The binder covers a surface built largely from loops, mixing exposed aromatic and aliphatic side chains with charged groups and free backbone. This surface belongs to a bacterial glycoside hydrolase family 13 N-terminal domain-containing protein. All structures and binding changes described here are computational predictions, not observations.

Target sequence: MLEGRPYPLGATWDGRGVNFALFSAHATKVELCLFDHFSEKERERIELPEFTDEVWHGYLPDARPGTIYSYRVYGPYEPEQGHRFNPNKLVLDPYAKAIEGQLTWHPAVFGYVMESGDDTTFDTRDSAKYMPKARVIDPPSPGVATSRCARHSTSR

Starting binder, an 83-residue miniprotein: GKYFENVGLRLSVFEEDGKYYLRNERFDKDSDDSEVIFRVEIPKKDAKIIAKRYRRQIKKGFDKLDDLQIIGAKPPILEVNID

Structure prediction before any mutation:
């Protein structure tokens, strides 16, 4: 994986390869996880090589639109200080342009052992098969769709 | 830079018509637009456990930290709408 850039956030296809950029101020390592299908475990895990301005980033020169991905984020597990990094859990890219699959509810999606009644525990179950994933897109040409500033945001 | 300043995340546990749900939304901080990333029905007992944790984390101010979520490293706004 090449260096890439810390911008734009998310996964960006440039016509040749894909740049991945993920913000995390307190992570100690970020793995890009690649999938053949959203319903299965990852085929490959690749460490993002660079950290710039609190952004983890890298570039895959052979990746294309349709690539299904997610992250595993390493860092402190200190619930008493609000730090709950758990690399057994997939982290959906907050800037994902497309979502692949749906969440299948299972307590293993949370970083602590829900069944224990103690939210300071560290759950070691893998969440991958329960989580939706992100998909790299080929973005539309400029002017394809006008986003209206309609007030359709309805709290529920 | 300010790589994510206009994007907010919200994690909600709520009851609707006697059923319990976990929902994650992405919203633009500068507009009314939002997008549901996922919404899933969950057992009542799991909803109560999640609600207890979210209330505790909101009270401690930990809902502002960048590692409090299952979908990203960005801190979410936590919301609890269960009696």
């Amino acid at each position: 994986m090449l260096e890439g850039r810390p911008y734009p956030l998310g996964a960006t296809w440039d016509g040749r390869g894909v740049n991945f950029a993920l913000f995390s101020a307190h992570a100690t390592k970020v793995e890009l996880c690649l999938f053949d299908h959203f319903s299965e475990k990852e085929r490959e895990r690749i460490e993002l090589p660079e950290f710039t301005d609190e952004v983890w980033h890298g570039y895959l020169p052979d990746a294309r639109p349709g690539t299904i991905y997610s992250y595993r984020v390493y860092g402190p597990y200190e619930p008493e200080q609000g730090h709950r990094f758990n690399p057994n859990k997939l982290v959906l890219d907050p800037y994902a342009k497309a979502i692949e699959g749906q969440l299948t509810w299972h307590p293993a999606v949370f970083g602590y052992v829900m069944e224990s009644g103690d939210d300071t525990t560290f759950d070691t179950r893998d969440s991958a098969k329960y989580m939706p994933k992100a998909r790299v897109i080929d973005p539309p040409s400029p002017g394809v769709a006008t986003s209206r500033c309609a007030r359709h945001s309805t709290s529920r | 830079g300010k790589y994510f300043e206009n994007v907010g995340l919200r994690l909600s546990v709520f009851e609707e018509d006697g059923k319990y749900y976990l929902r994650n939304e992405r919203f633009d901080k500068d507009s009314d637009d939002s997008e549901v990333i996922f919404r899933v029905e969950i057992p009542k007992k799991d909803a109560k456990i999640i609600a207890k944790r979210y209330r505790r984390q909101i009270k401690k101010g930990f809902d502002k930290l960048d590692d409090l979520q299952i979908i990203g490293a960005k801190p979410p706004i936590l919301e609890v709408n269960i009696d």

Each variant is built on and compared with the parent, the best design so far. Target residues are labelled as such; all others are the binder's.

## Variant 1

The replacement p.Ile42Asn changes a loop residue that rests against target Trp105. The variant is far inferior by the score. No reliable binding arrangement emerges, probably because a polar amide is a poor substitute for hydrocarbon beside the indole ring.

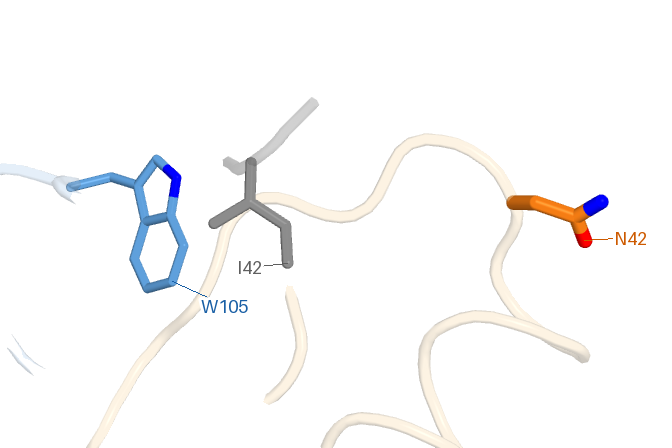
The p.Ile42Asn site near target Trp105, with the old side chain gray, the new one orange and target residues blue. Only one of the repeated predictions is pictured each time, with dashes for its possible hydrogen bonds; the discussion ignores those that don't recur across predictions.

## Variant 2

In p.Asp67Asn/p.Asn81Phe, loop residue Asp67 grazes target Arg84, and strand residue Asn81 has no steady partner. The score is essentially unchanged, and the parent stays. Asn67 brushes target Gly82 and Phe81 finds no partner, so both seem peripheral here.

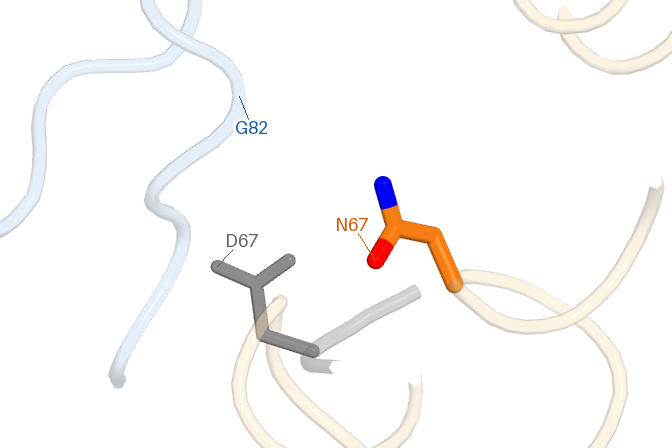
The p.Asp67Asn site with target Gly82.

## Variant 3

Next comes p.Leu65Phe/p.Asp67Tyr, in a loop where Leu65 lies against target Gly82 and Asp67 skims target Arg84. Variant and parent are level by the score. Neither ring makes a lasting contact, so the added bulk apparently buys nothing.

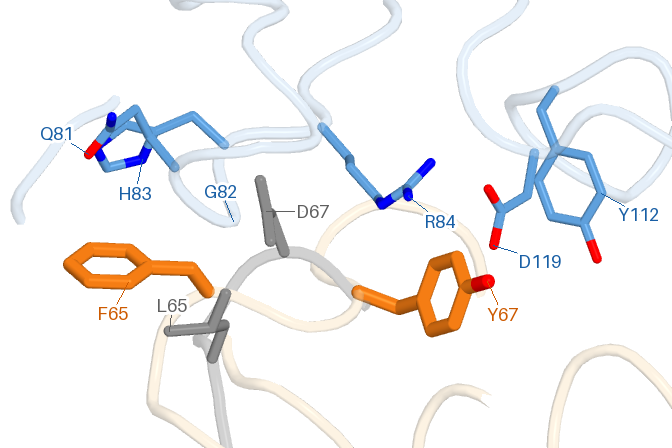
The p.Leu65Phe/p.Asp67Tyr sites with target Gly82, Arg84 and neighbours.

## Variant 4

Before p.Arg26His/p.Asp66Arg, strand residue Arg26 hydrogen-bonds to the backbone of target Pro94 and Ala96, while Asp66 has no regular contact. By the score, the result is inferior. His26 keeps only the Pro94 bond, perhaps for lack of reach. Arg66 bonds to target Gly82 and Arg84, but the binder shifts and loses packing elsewhere.

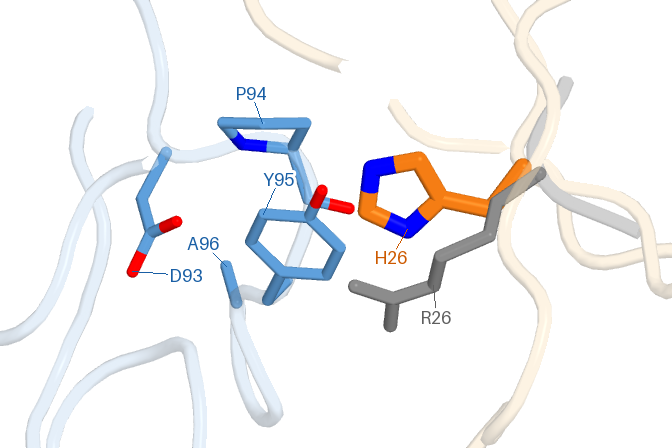
The p.Arg26His site with target Pro94 and Ala96.

## Variant 5

Two loops change in p.Asp33Tyr/p.Phe62Tyr. Asp33 has no stable contact, and Phe62 covers target Glu80, Gln81 and Gly82. This variant is superior by the score and becomes the parent. Tyr33 lies against target Arg148 and Cys149, while Tyr62 loses steady contact as the binder moves. The new patch at position 33 may explain the gain, though neither replacement is tested alone.

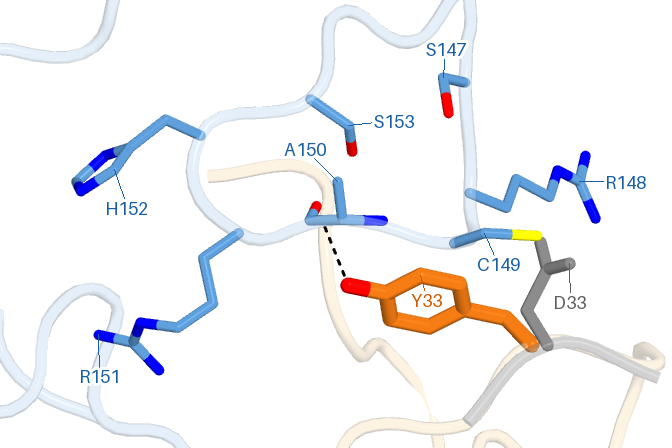
The p.Asp33Tyr site with target Arg148, Cys149 and neighbours.

## Variant 6

The pair p.Ile42Val/p.Ile70Lys alters loop residues that contact target Trp105 and Phe110, respectively. It proves far inferior by the score. Val42 still reaches the tryptophan, but Lys70 leaves the phenylalanine, and Leu22 slips off target Trp105. A charge at a hydrophobic contact is a plausible cause, although the smaller valine may contribute.

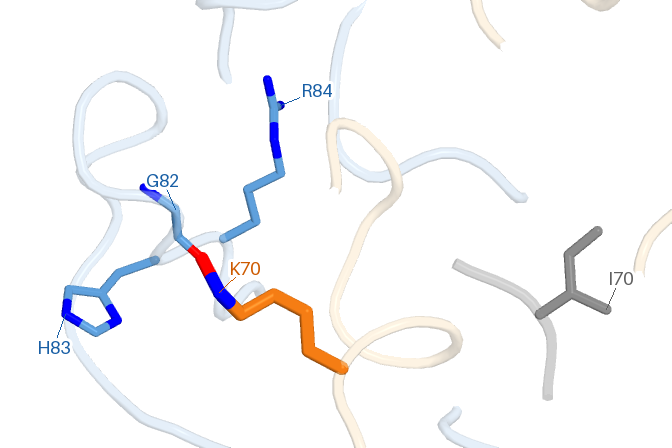
The p.Ile70Lys site with target Gly82, His83 and Arg84.

## Variant 7

In p.Glu5Asn/p.Glu35Arg, loop residue Glu5 just touches target Tyr95, and strand residue Glu35 has no consistent partner. The score marks the variant as inferior. Neither new residue engages the target, and Tyr3, Val7 and Leu68 lose contacts as the binder shifts. Local contacts do not explain why.

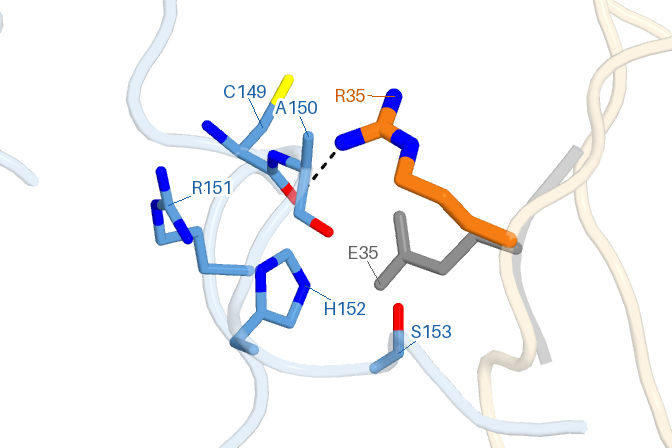
The p.Glu35Arg site with target Cys149 through Ser153.

## Variant 8

Three loop residues change in p.Lys64Gln/p.Leu65Val/p.Gln69Glu. Lys64 has no steady contact, Leu65 meets target Gly82, and Gln69 meets target Phe110. The score hardly moves, so none is kept. Gln64 stays free, Val65 only grazes the glycine, and Glu69 hydrogen-bonds to the backbone of target Gly111. These small gains and losses may cancel.

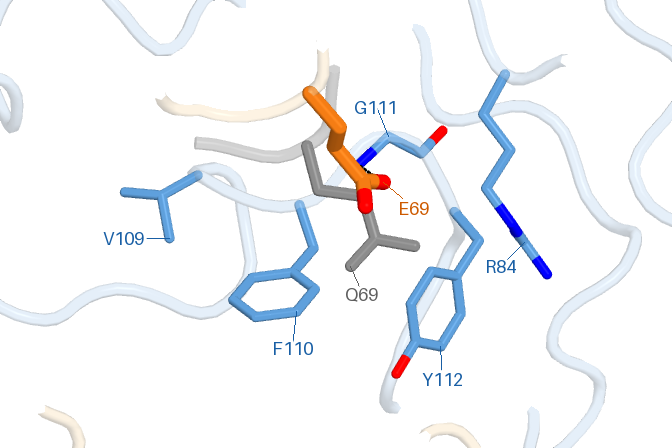
The p.Gln69Glu site with target Phe110 and Gly111.

## Variant 9

With p.Phe38Leu/p.Ile42Phe/p.Leu65Ala, the affected contacts are strand residue Phe38 on target Leu103, Ile42 on target Trp105 and Leu65 on target Gly82. This combination is far inferior by the score, and no dependable complex is predicted. Since position 65 has tolerated other changes, altered shape at 38 or 42 is the likelier cause.

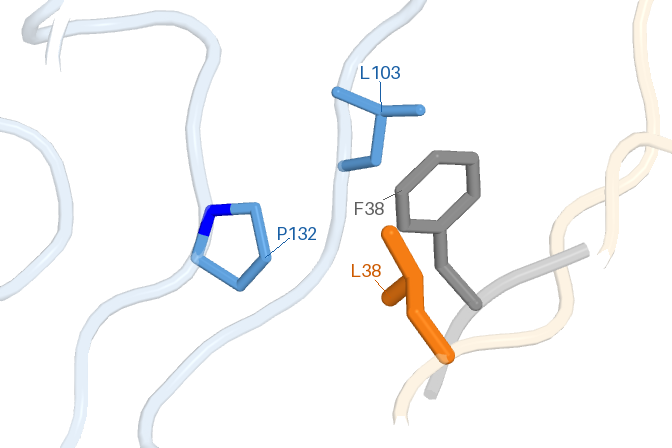
The p.Phe38Leu site with target Leu103 and Pro132.

## Variant 10

The single replacement p.Arg53Phe falls in the helix. Arg53 touches target Tyr112 and forms a salt bridge with target Asp119, but also sits against the like charge of target Arg84. Superior by the score, the variant becomes the parent. Phe53 packs against all three and adds target Phe110. Relief of repulsion and extra aromatic packing probably outweigh the lost salt bridge.

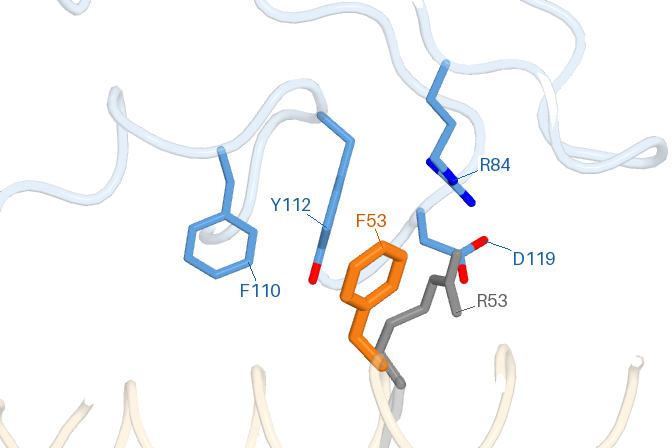
The p.Arg53Phe site with target Arg84, Phe110, Tyr112 and Asp119.

## Variant 11

In p.Arg26Glu/p.Tyr33Phe, Arg26 bonds to the backbone of target Pro94 and Ala96, and Tyr33 now only skims target Cys149 and Ala150. The outcome is inferior by the score. Phe33 rests on the cysteine, and Glu26 pairs with target Arg151. Glutamate cannot donate hydrogen bonds to backbone carbonyls, so, as with histidine, lost anchoring may be the cost.

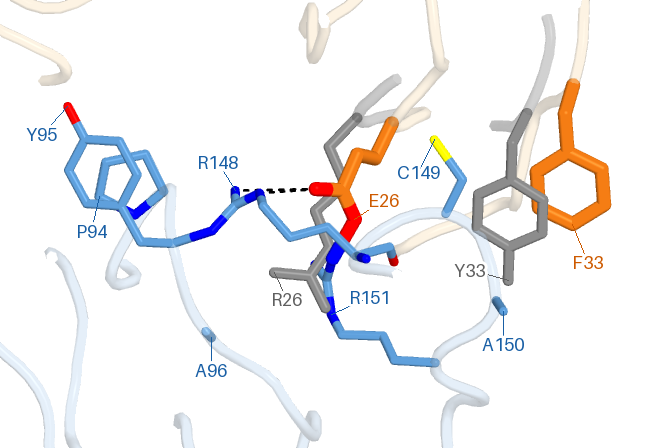
The p.Arg26Glu/p.Tyr33Phe sites with target Pro94, Ala96, Cys149 and Arg151.

## Variant 12

On its own, p.Leu65Asp puts a charge where leucine contacts target Gly82. The score shows no real difference, and the parent stands. Asp65 lightly touches target Gly82 and His83, suggesting an exposed position with little chemical preference.

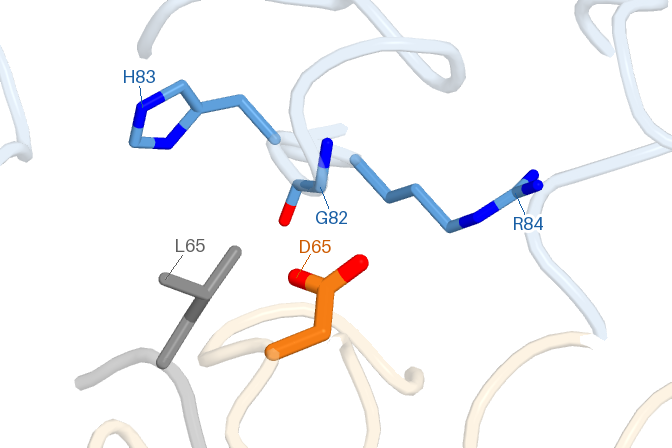
The p.Leu65Asp site with target Gly82 and His83.

## Variant 13

Before p.Phe14Tyr/p.Tyr62His/p.Lys74Leu, strand residue Phe14 has no steady contact, and loop residue Lys74 grazes target Phe23. Tyr62 has settled against target Glu80, Gln81 and Gly82, bonding to the Glu80 backbone. The variant is superior by the score, and all three replacements carry forward.

His62 keeps those contacts and adds a bond to the backbone of target Gly82. Leu74 nestles against target Val73, Phe85 and Val91, a nonpolar cluster that should suit leucine better than lysine. Tyr14 remains unengaged. Positions 62 and 74 both offer explanations, but their shares cannot be separated.

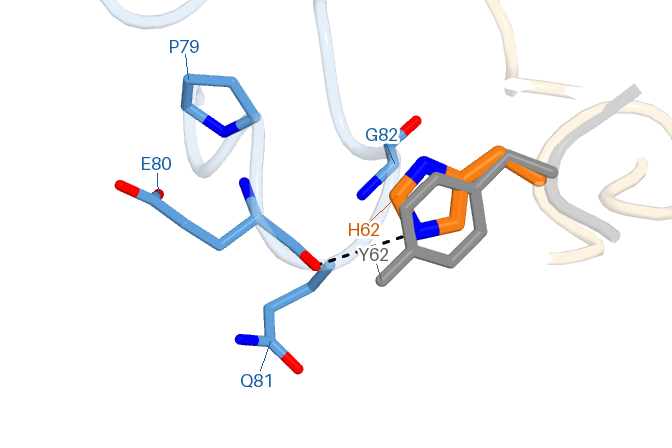
The p.Tyr62His site with target Pro79 through Gly82.

## Variant 14

The set p.Phe38Glu/p.Phe53Gln/p.Gln69His changes Phe38 on target Leu103 and Phe53 among target Arg84, Phe110, Tyr112 and Asp119. Gln69 bonds to the backbone of target Asn86 and touches target Val91. By the score, this variant is far inferior.

Glu38 bonds to the backbone of target Leu103, and Gln53 to target Tyr112 and Gly117, but Gln53 leaves target Arg84 and Phe110, and His69 disengages. The new hydrogen bonds probably cannot repay the loss of two aromatic rings.

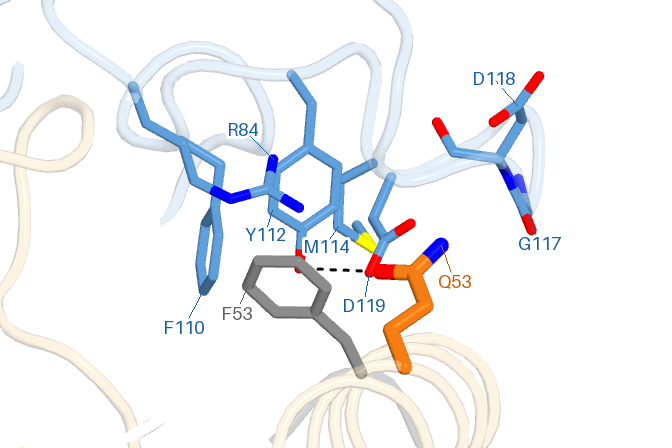
The p.Phe53Gln site with target Tyr112, Gly117, Asp119 and neighbours.

## Variant 15

The replacement p.Phe53Tyr adds a hydroxyl to the ring lying against target Arg84, Phe110, Tyr112 and Asp119. The score places it as inferior. Tyr53 keeps these neighbours and hydrogen-bonds to the arginine, but the binder shifts, and Asp67, Leu68 and Gln69 each lose a contact. Accommodating the hydroxyl may displace that loop.

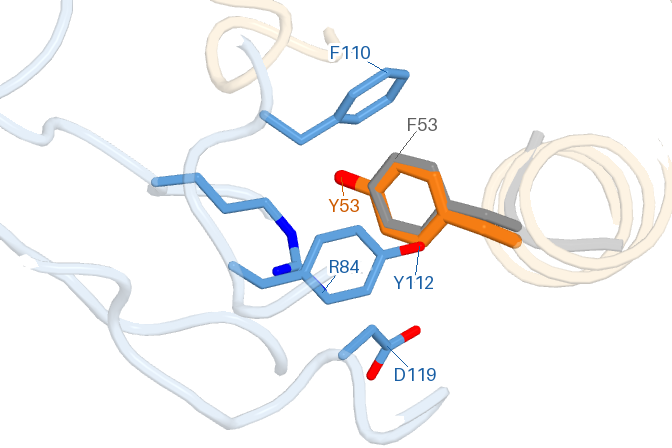
The p.Phe53Tyr site with target Arg84, Phe110, Tyr112 and Asp119.

## Variant 16

In p.Asp67Glu, the aspartate being lengthened now touches target His26 and Phe85 and hydrogen-bonds to target His83. The variant comes out inferior by the score. Glu67 keeps the bond but leaves target His26, and Val7, Tyr33 and Ile37 lose contacts. A position that was tolerant in the starting design seems sensitive to length once engaged.

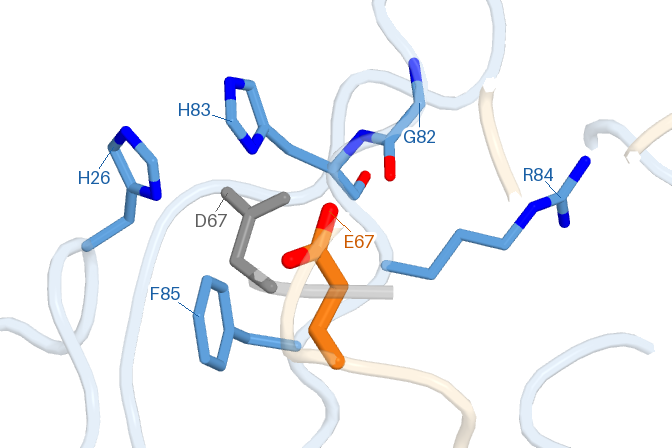
The p.Asp67Glu site with target His26, His83 and Phe85.

## The final design

Variant 13 is the best overall and is far superior to the start by the score, with a confidently predicted interface. Relative to the start, it carries p.Phe14Tyr/p.Asp33Tyr/p.Arg53Phe/p.Phe62His/p.Lys74Leu.

Final sequence: GKYFENVGLRLSVYEEDGKYYLRNERFDKDSDYSEVIFRVEIPKKDAKIIAKFYRRQIKKGHDKLDDLQIIGALPPILEVNID

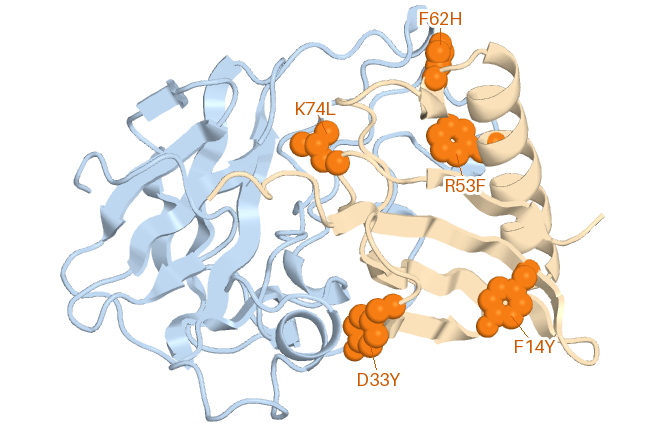
The final complex, with the target pale blue, the binder pale orange and side chains that differ from the start as orange spheres.

## What this target wants

The predictions favor a hydrophobic centre over target Leu103, Trp105, Phe110 and Met114, supplied by Phe38, Ile42, Ile50, Ile70 and their neighbours. Ile42 has the most direct support; the evidence for Phe38 and Ile70 comes from combined replacements. At position 53, beside target Arg84, phenylalanine is preferred to both arginine and tyrosine.

Around this centre, the favored design uses Arg26 and His62 to hydrogen-bond to target backbone, and the short acid Asp67 at target His83. Leu74 meets the nonpolar cluster around target Val91, and Tyr33 covers target Arg151 and His152, though neither is tested alone. Position 65 accepts varied chemistry.

The predictions argue against polar or charged groups at the hydrophobic contacts, a positive charge at position 53, and trading established packing for an extra hydrogen bond.